# Side-chain replacements in a minibinder against VirB7

The target was the bacterial type IV secretion system putative lipoprotein VirB7.

Target sequence: MKKRYLIITVLILLLSGCNKVTKENYDKIESGMSYNEVVEVLGKPKGCSETLGISNCEWKNDDAMIAITFISNQVTIAVAHGLK

Starting binder: DEDDEEEVVFNGYPVKVRAKNVKRVKRLIRAVLDELEQRADDDGDDDDDDQIRYWKMILEILDEIEERLKKLKSDS

All structures and effects on binding described here were predicted computationally rather than measured.

## Variant 1: Y13N, V17T, R18T

All three replacements lay in the binder's second strand. Y13 had rested against target V79 and H81, V17 had grazed target S31, T76 and I77, and R18 had contacted S31 while pairing its backbone with T76.

The variant ranked worse than the starting design, which remained the parent. N13 hydrogen-bonded to target H81 and T17 to the T76 backbone, but position 13 lost V79 and position 18 lost its backbone pairing. The new polar contacts apparently did not make up the difference.

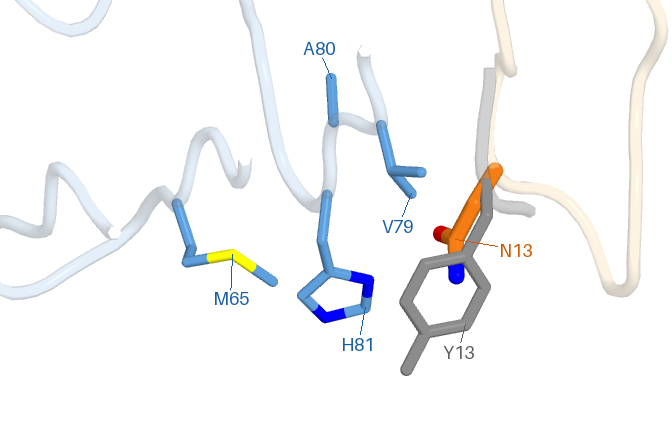
Y13N beside target V79 and H81, with the old side chain gray, the new one orange and target residues blue. Dashes in these pictures mark polar contacts in a single prediction; some don't hold up in repeat predictions, and the text doesn't count them.

## Variant 2: L28I, E35Q, Q51F

In the binder's first helix, L28 had brushed target I54 and I71, and E35 had leaned on target T51 and L52. Q51, in its second helix, had hydrogen-bonded to target S49.

The calculation strongly disfavored this set and gave no reliable binding arrangement. Phenylalanine cannot form glutamine's side-chain hydrogen bond, which may have contributed, but the three effects could not be separated.

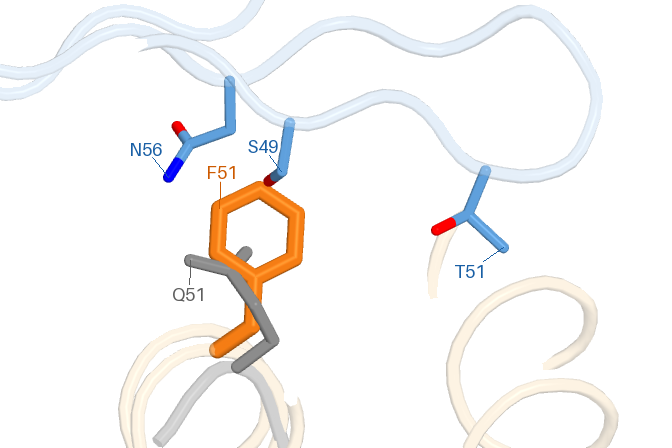
Q51F, overlaid on the parent's pose, near target S49, T51 and N56.

## Variant 3: L28F, V32R, E35T

These replacements ran along one face of the first helix. Between binder L28 and E35, V32 had nestled against target T51, L52 and I54.

The variant ranked far worse, and its placement on the target was uncertain. A plausible cause was a long, charged arginine on a largely nonpolar patch, perhaps compounded by the bulkier F28.

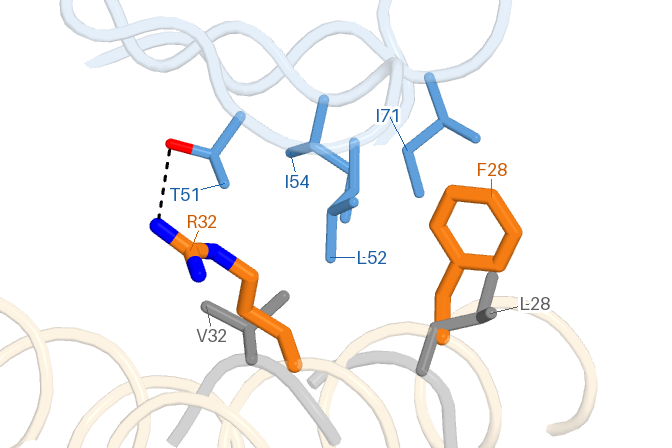
V32R and L28F with target T51, L52, I54 and I71.

## Variant 4: K16F, R18T, Y54E

Binder K16 had lain against target Y26, hydrogen-bonded to the backbones of target Y26, D27 and I29, and paired its own backbone with target A78. R18 had paired with target T76, while Y54 in the second helix had touched target A67 and hydrogen-bonded to N56.

These changes were expected to reduce affinity sharply, and no trustworthy complex emerged. Backbone carbonyls suit a positively charged donor such as lysine, so a phenyl ring probably left them unsatisfied.

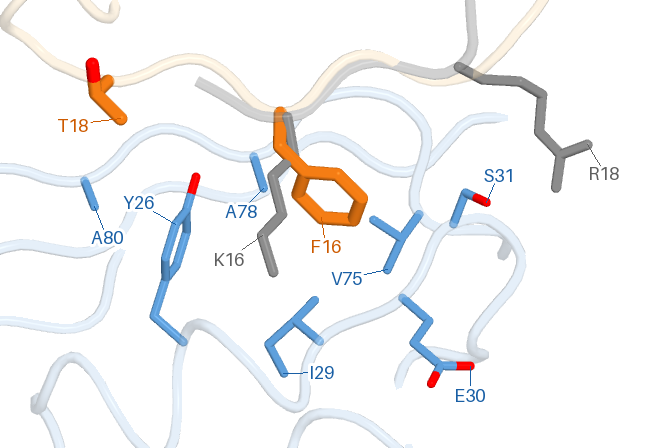
K16F and R18T near target Y26, I29, S31 and A78.

## Variant 5: K16W, E35Q, W55T

Tryptophan took the place of K16, which had reached the target backbone around Y26. E35 had contacted target T51 and L52, and binder W55 had covered target I54, N56 and T69.

This variant was heavily disfavored, with no dependable pose. An indole seemed a poor substitute for lysine's charged tip, and shrinking W55 probably gave up a broad packing surface too.

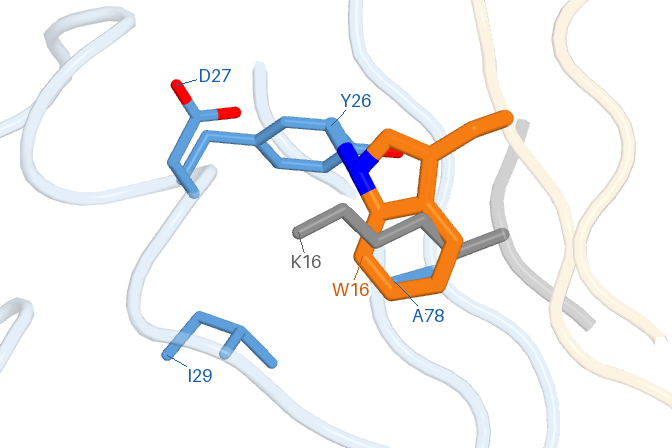
K16W among target Y26, D27, I29 and A78.

## Variant 6: K16Y, I29L, L36I

Here the hydrogen-bonding K16 became tyrosine, alongside two conservative swaps in the first helix. Binder I29 had just reached target I77, and L36 had sat against target T51.

The result ranked far below the parent and could not be placed with confidence. The mildness of the helix changes pointed suspicion at the loss of lysine, although altered branching can also disturb a helix.

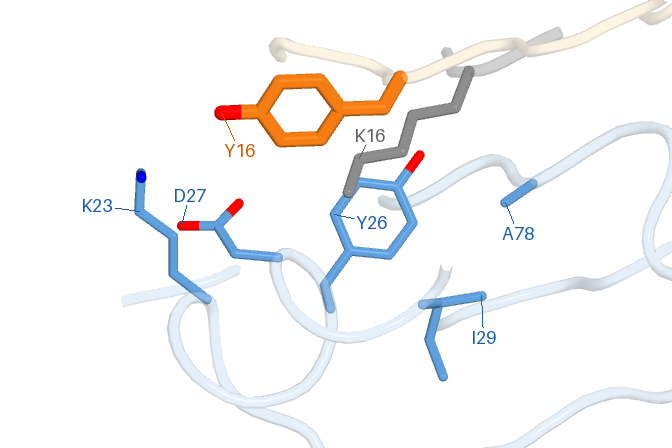
K16Y, superimposed on the parent's pose, with target Y26, D27 and I29.

## Variant 7: R18L, L36Q, Q51K

In the parent, R18 had met target S31 and T76, L36 had touched target T51, and Q51 had hydrogen-bonded to target S49.

The calculation disfavored the combination. L18 preserved both the S31 contact and the T76 backbone pairing, so neither required arginine. Q36 only skimmed T51 and K51 found no stable partner, making the helix replacements the likelier cause.

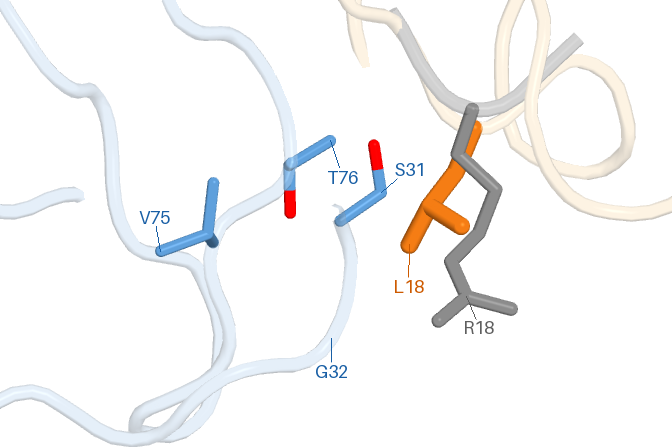
R18L next to target S31 and T76.

## Variant 8: K16P, R18E, I58M

Binder K16 and R18 had paired their backbones with target A78 and T76, respectively. I58, in the second helix, had lightly touched target I77 and V79.

Predicted affinity fell steeply, and the binding geometry was unresolved. Proline lacks both the amide hydrogen used in strand pairing and lysine's charged tip, so it may have undone both roles of position 16.

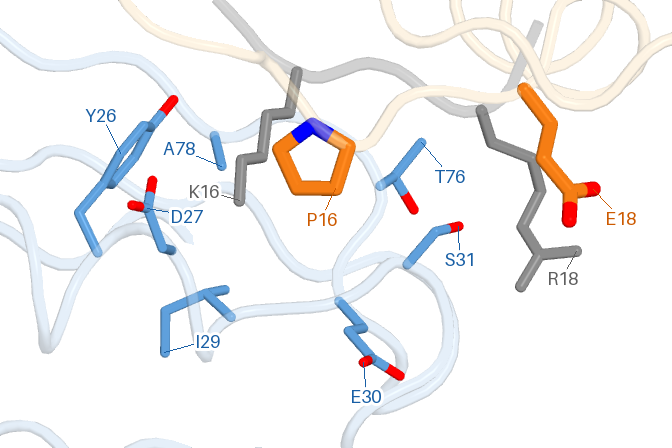
K16P and R18E with target Y26, S31, T76 and A78.

## Variant 9: Y13Q, R18K, L36F

On the binder's strand, Y13 had contacted target V79 and H81, and R18 target S31 and T76. On the first helix, L36 had adjoined target T51.

The variant ranked much worse and yielded no credible pose. With the charge at position 18 preserved, crowding by F36 or lost packing at position 13 seemed more plausible, but there were no contacts to test either idea.

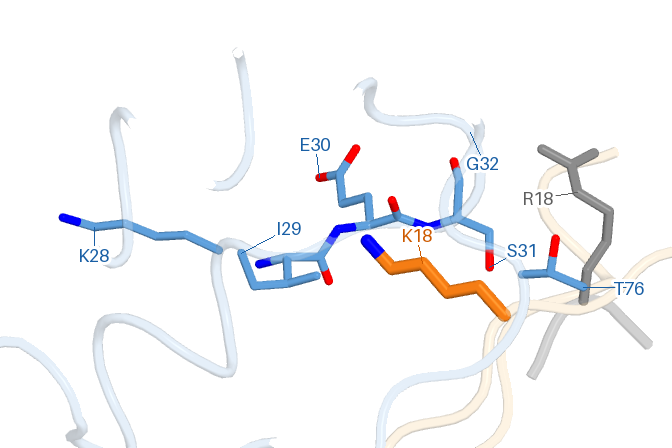
R18K, laid over the parent's pose, near target E30, S31 and T76.

## Variant 10: Y13L, V17I, A31M

Y13 had lain across target V79 and H81. V17 had made glancing contact with target S31, T76 and I77, as had first-helix A31 with target L52.

The ranking was essentially unchanged, and the parent was retained. L13 kept H81 but not V79, while I17 and M31 stayed peripheral. Position 13 apparently did not need an aromatic ring.

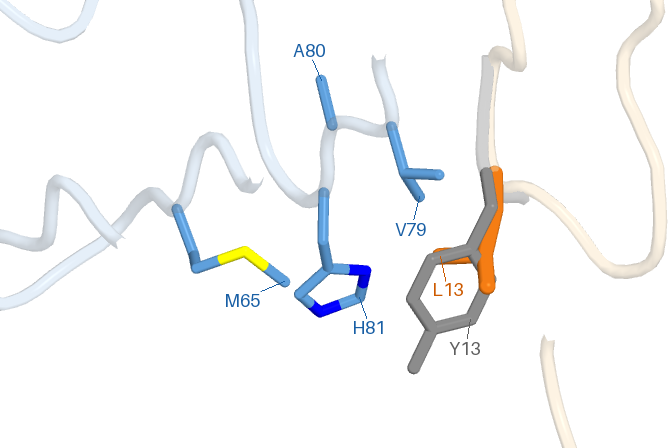
Y13L alongside target V79, A80 and H81.

## Variant 11: P14I, N21D, V32L

P14, in the second strand, had rested on target A80 and used its backbone to hydrogen-bond with A80 and target Y26. In the first helix, N21 had lacked a lasting contact, and V32 had met target T51, L52 and I54.

The calculation favored this variant, which became the parent. I14 kept the backbone bonds and added packing against target K23 and Y26. L32 touched T51 and I54 but not L52, and D21 remained unengaged. Isoleucine's extra nonpolar reach was a reasonable explanation, though it was never tested alone.

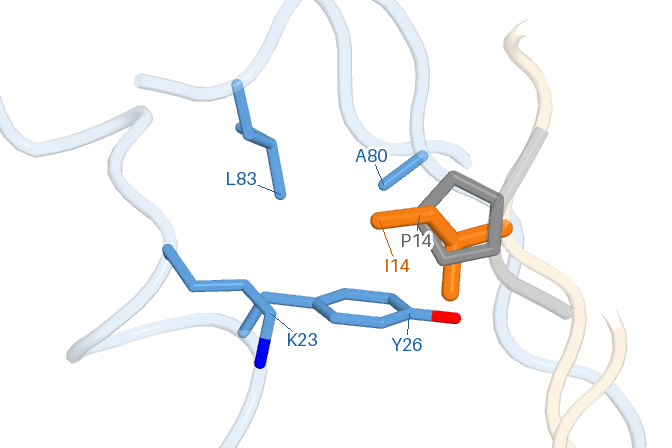
P14I with target K23, Y26 and A80.

## Variant 12: K16R, L28R, L72R

In the new parent, K16 had hydrogen-bonded to the backbones of target Y26 and I29 and paired with A78. L28 had only brushed target I54 and I71, and second-helix L72 had made no persistent contact.

These replacements were expected to enhance affinity, and all were carried forward. R16 retained lysine's hydrogen bonds, consistent with a need for a cationic donor. R28 lay along target I54 and hydrogen-bonded to the L52 backbone, while R72 stayed off the interface. Arginine's aliphatic stem and polar tip may have suited position 28, although the gain belonged to the whole set.

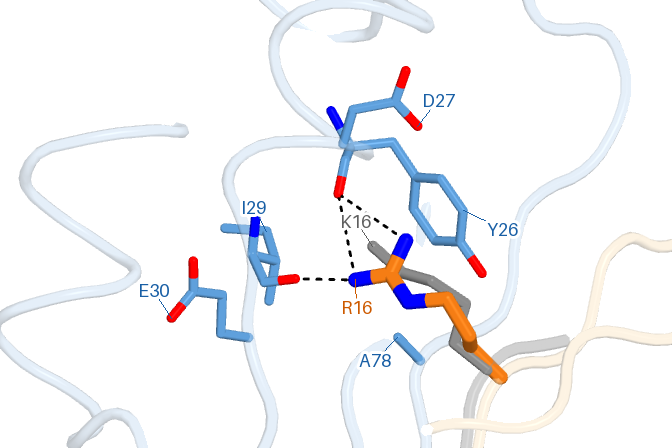
K16R beside target Y26, I29 and A78.

## Variant 13: Y13V, V17I, S74A

By now binder Y13 rested only on target H81, and V17 grazed target T76 and I77. S74, near the binder's C terminus, had no regular partner on the target.

The variant ranked better and became the parent. The contacts did not explain why: V13 still met H81, I17 remained marginal and A74 stayed unengaged. Valine's preference for strands and alanine's for helices may have helped the binder's own fold.

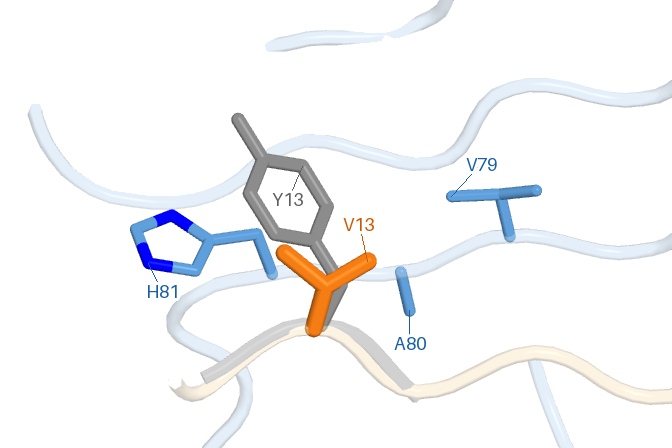
Y13V near target V79, A80 and H81.

## Variant 14: V15I, L32F, L36R

Each replacement enlarged a side chain. V15 in the second strand had sat on target V79, L32 had spanned target T51 and I54, and L36 had scarcely reached T51.

This set was disfavored. I15 kept V79 and R36 remained marginal, but F32 lost I54. Nearby, binder R28 lost its bond to target L52 and E35 its contact with T51, suggesting that the ring had disturbed the seating of the helix.

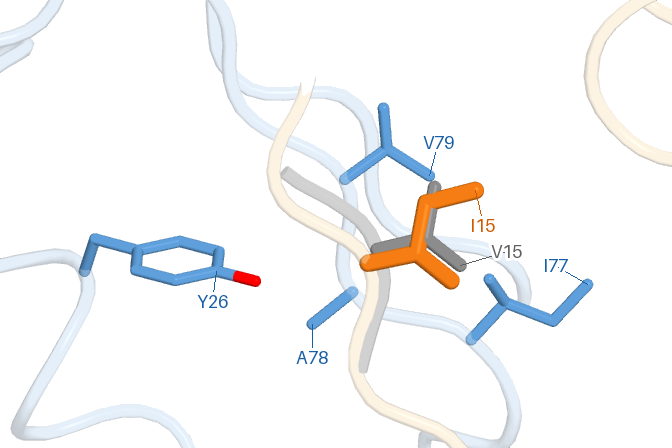
V15I with target Y26, I77, A78 and V79.

## Variant 15: L32Q, E35P, I58H

Binder L32 and E35 had together covered target T51, L52 and I54, while I58 had lain at the fringe of target I77 and V79.

The variant ranked far worse. Q32 kept its packing and even hydrogen-bonded to the T51 backbone, but P35 disengaged, and binder W55 lost target I54 and N56. H58 only grazed I77. Proline may have distorted the first helix, and the more polar residues at 32 and 58 may have added to the cost.

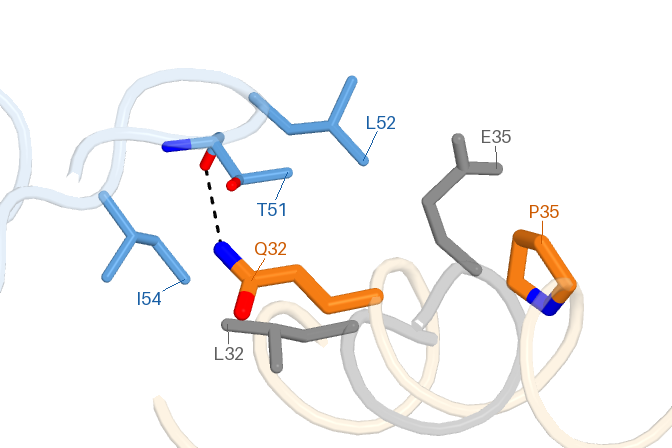
L32Q and E35P facing target T51, L52 and I54.

## Variant 16: R24M, V25A, D46E

In the first helix, V25 had leaned against target I77. Neither its neighbor R24 nor second-helix D46 had consistently touched the target.

Predicted affinity stayed about level, so the parent was kept. A25 largely withdrew from I77, while M24 met target I71 and binder I17 settled against target T76 and I77. The gains and losses in packing plausibly canceled out.

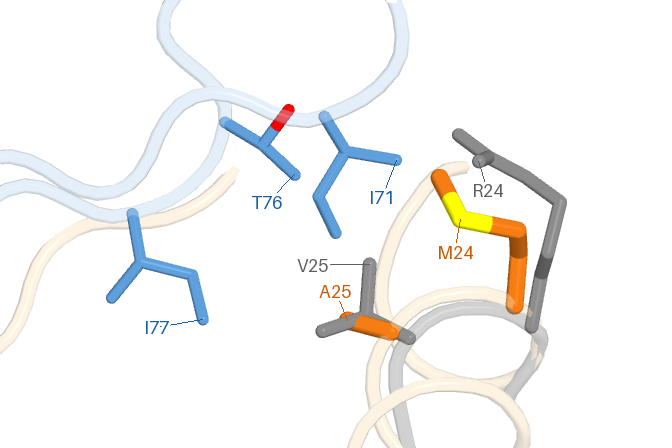
V25A and R24M near target I71, T76 and I77.

## The final design and what the predictions favored

Variant 13 was the best overall and ranked far better than the start, with a confidently predicted interface. It carried Y13V, P14I, K16R, V17I, N21D, L28R, V32L, L72R and S74A.

Final binder: DEDDEEEVVFNGVIVRIRAKDVKRVKRRIRALLDELEQRADDDGDDDDDDQIRYWKMILEILDEIEERLKKRKADS

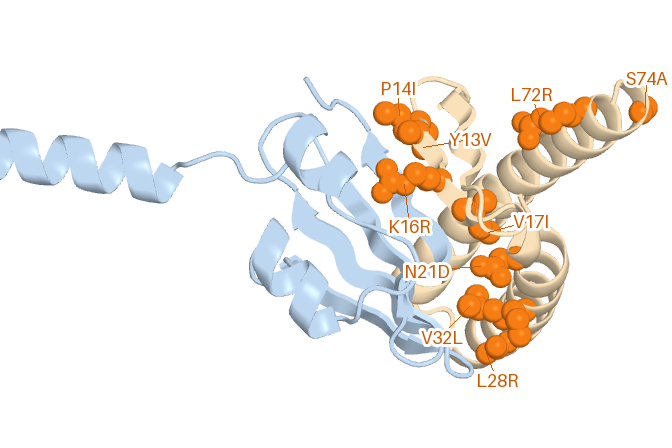
The final complex, with the target pale blue, the binder pale orange and side chains that differ from the start shown as orange spheres.

The predictions favored a binder strand paired with target A78 and A80 through positions 16 and 14. Aliphatic side chains suited binder positions 13, 14 and 15, against target H81, Y26 and V79, respectively. Position 16 appeared to need lysine or arginine to reach the backbone of target Y26 and I29, while binder E5 hydrogen-bonded to target S31 and R18 rested against it.

On the helices, the favored design placed V25 on target I77, R28 between target I54 and the L52 backbone, L32 on target T51 and I54, and E35 along T51 and L52. The binder's aromatic Y54 and W55 covered the area around target N56.

The changes to avoid, each seen only in combination with others, were aromatics or proline at binder position 16; arginine, phenylalanine or glutamine at 32; proline at 35; and loss of the rings at 54 or 55. Every variant that replaced binder E35, L36 or Q51 also ranked worse, so the predictions supported leaving those residues in place.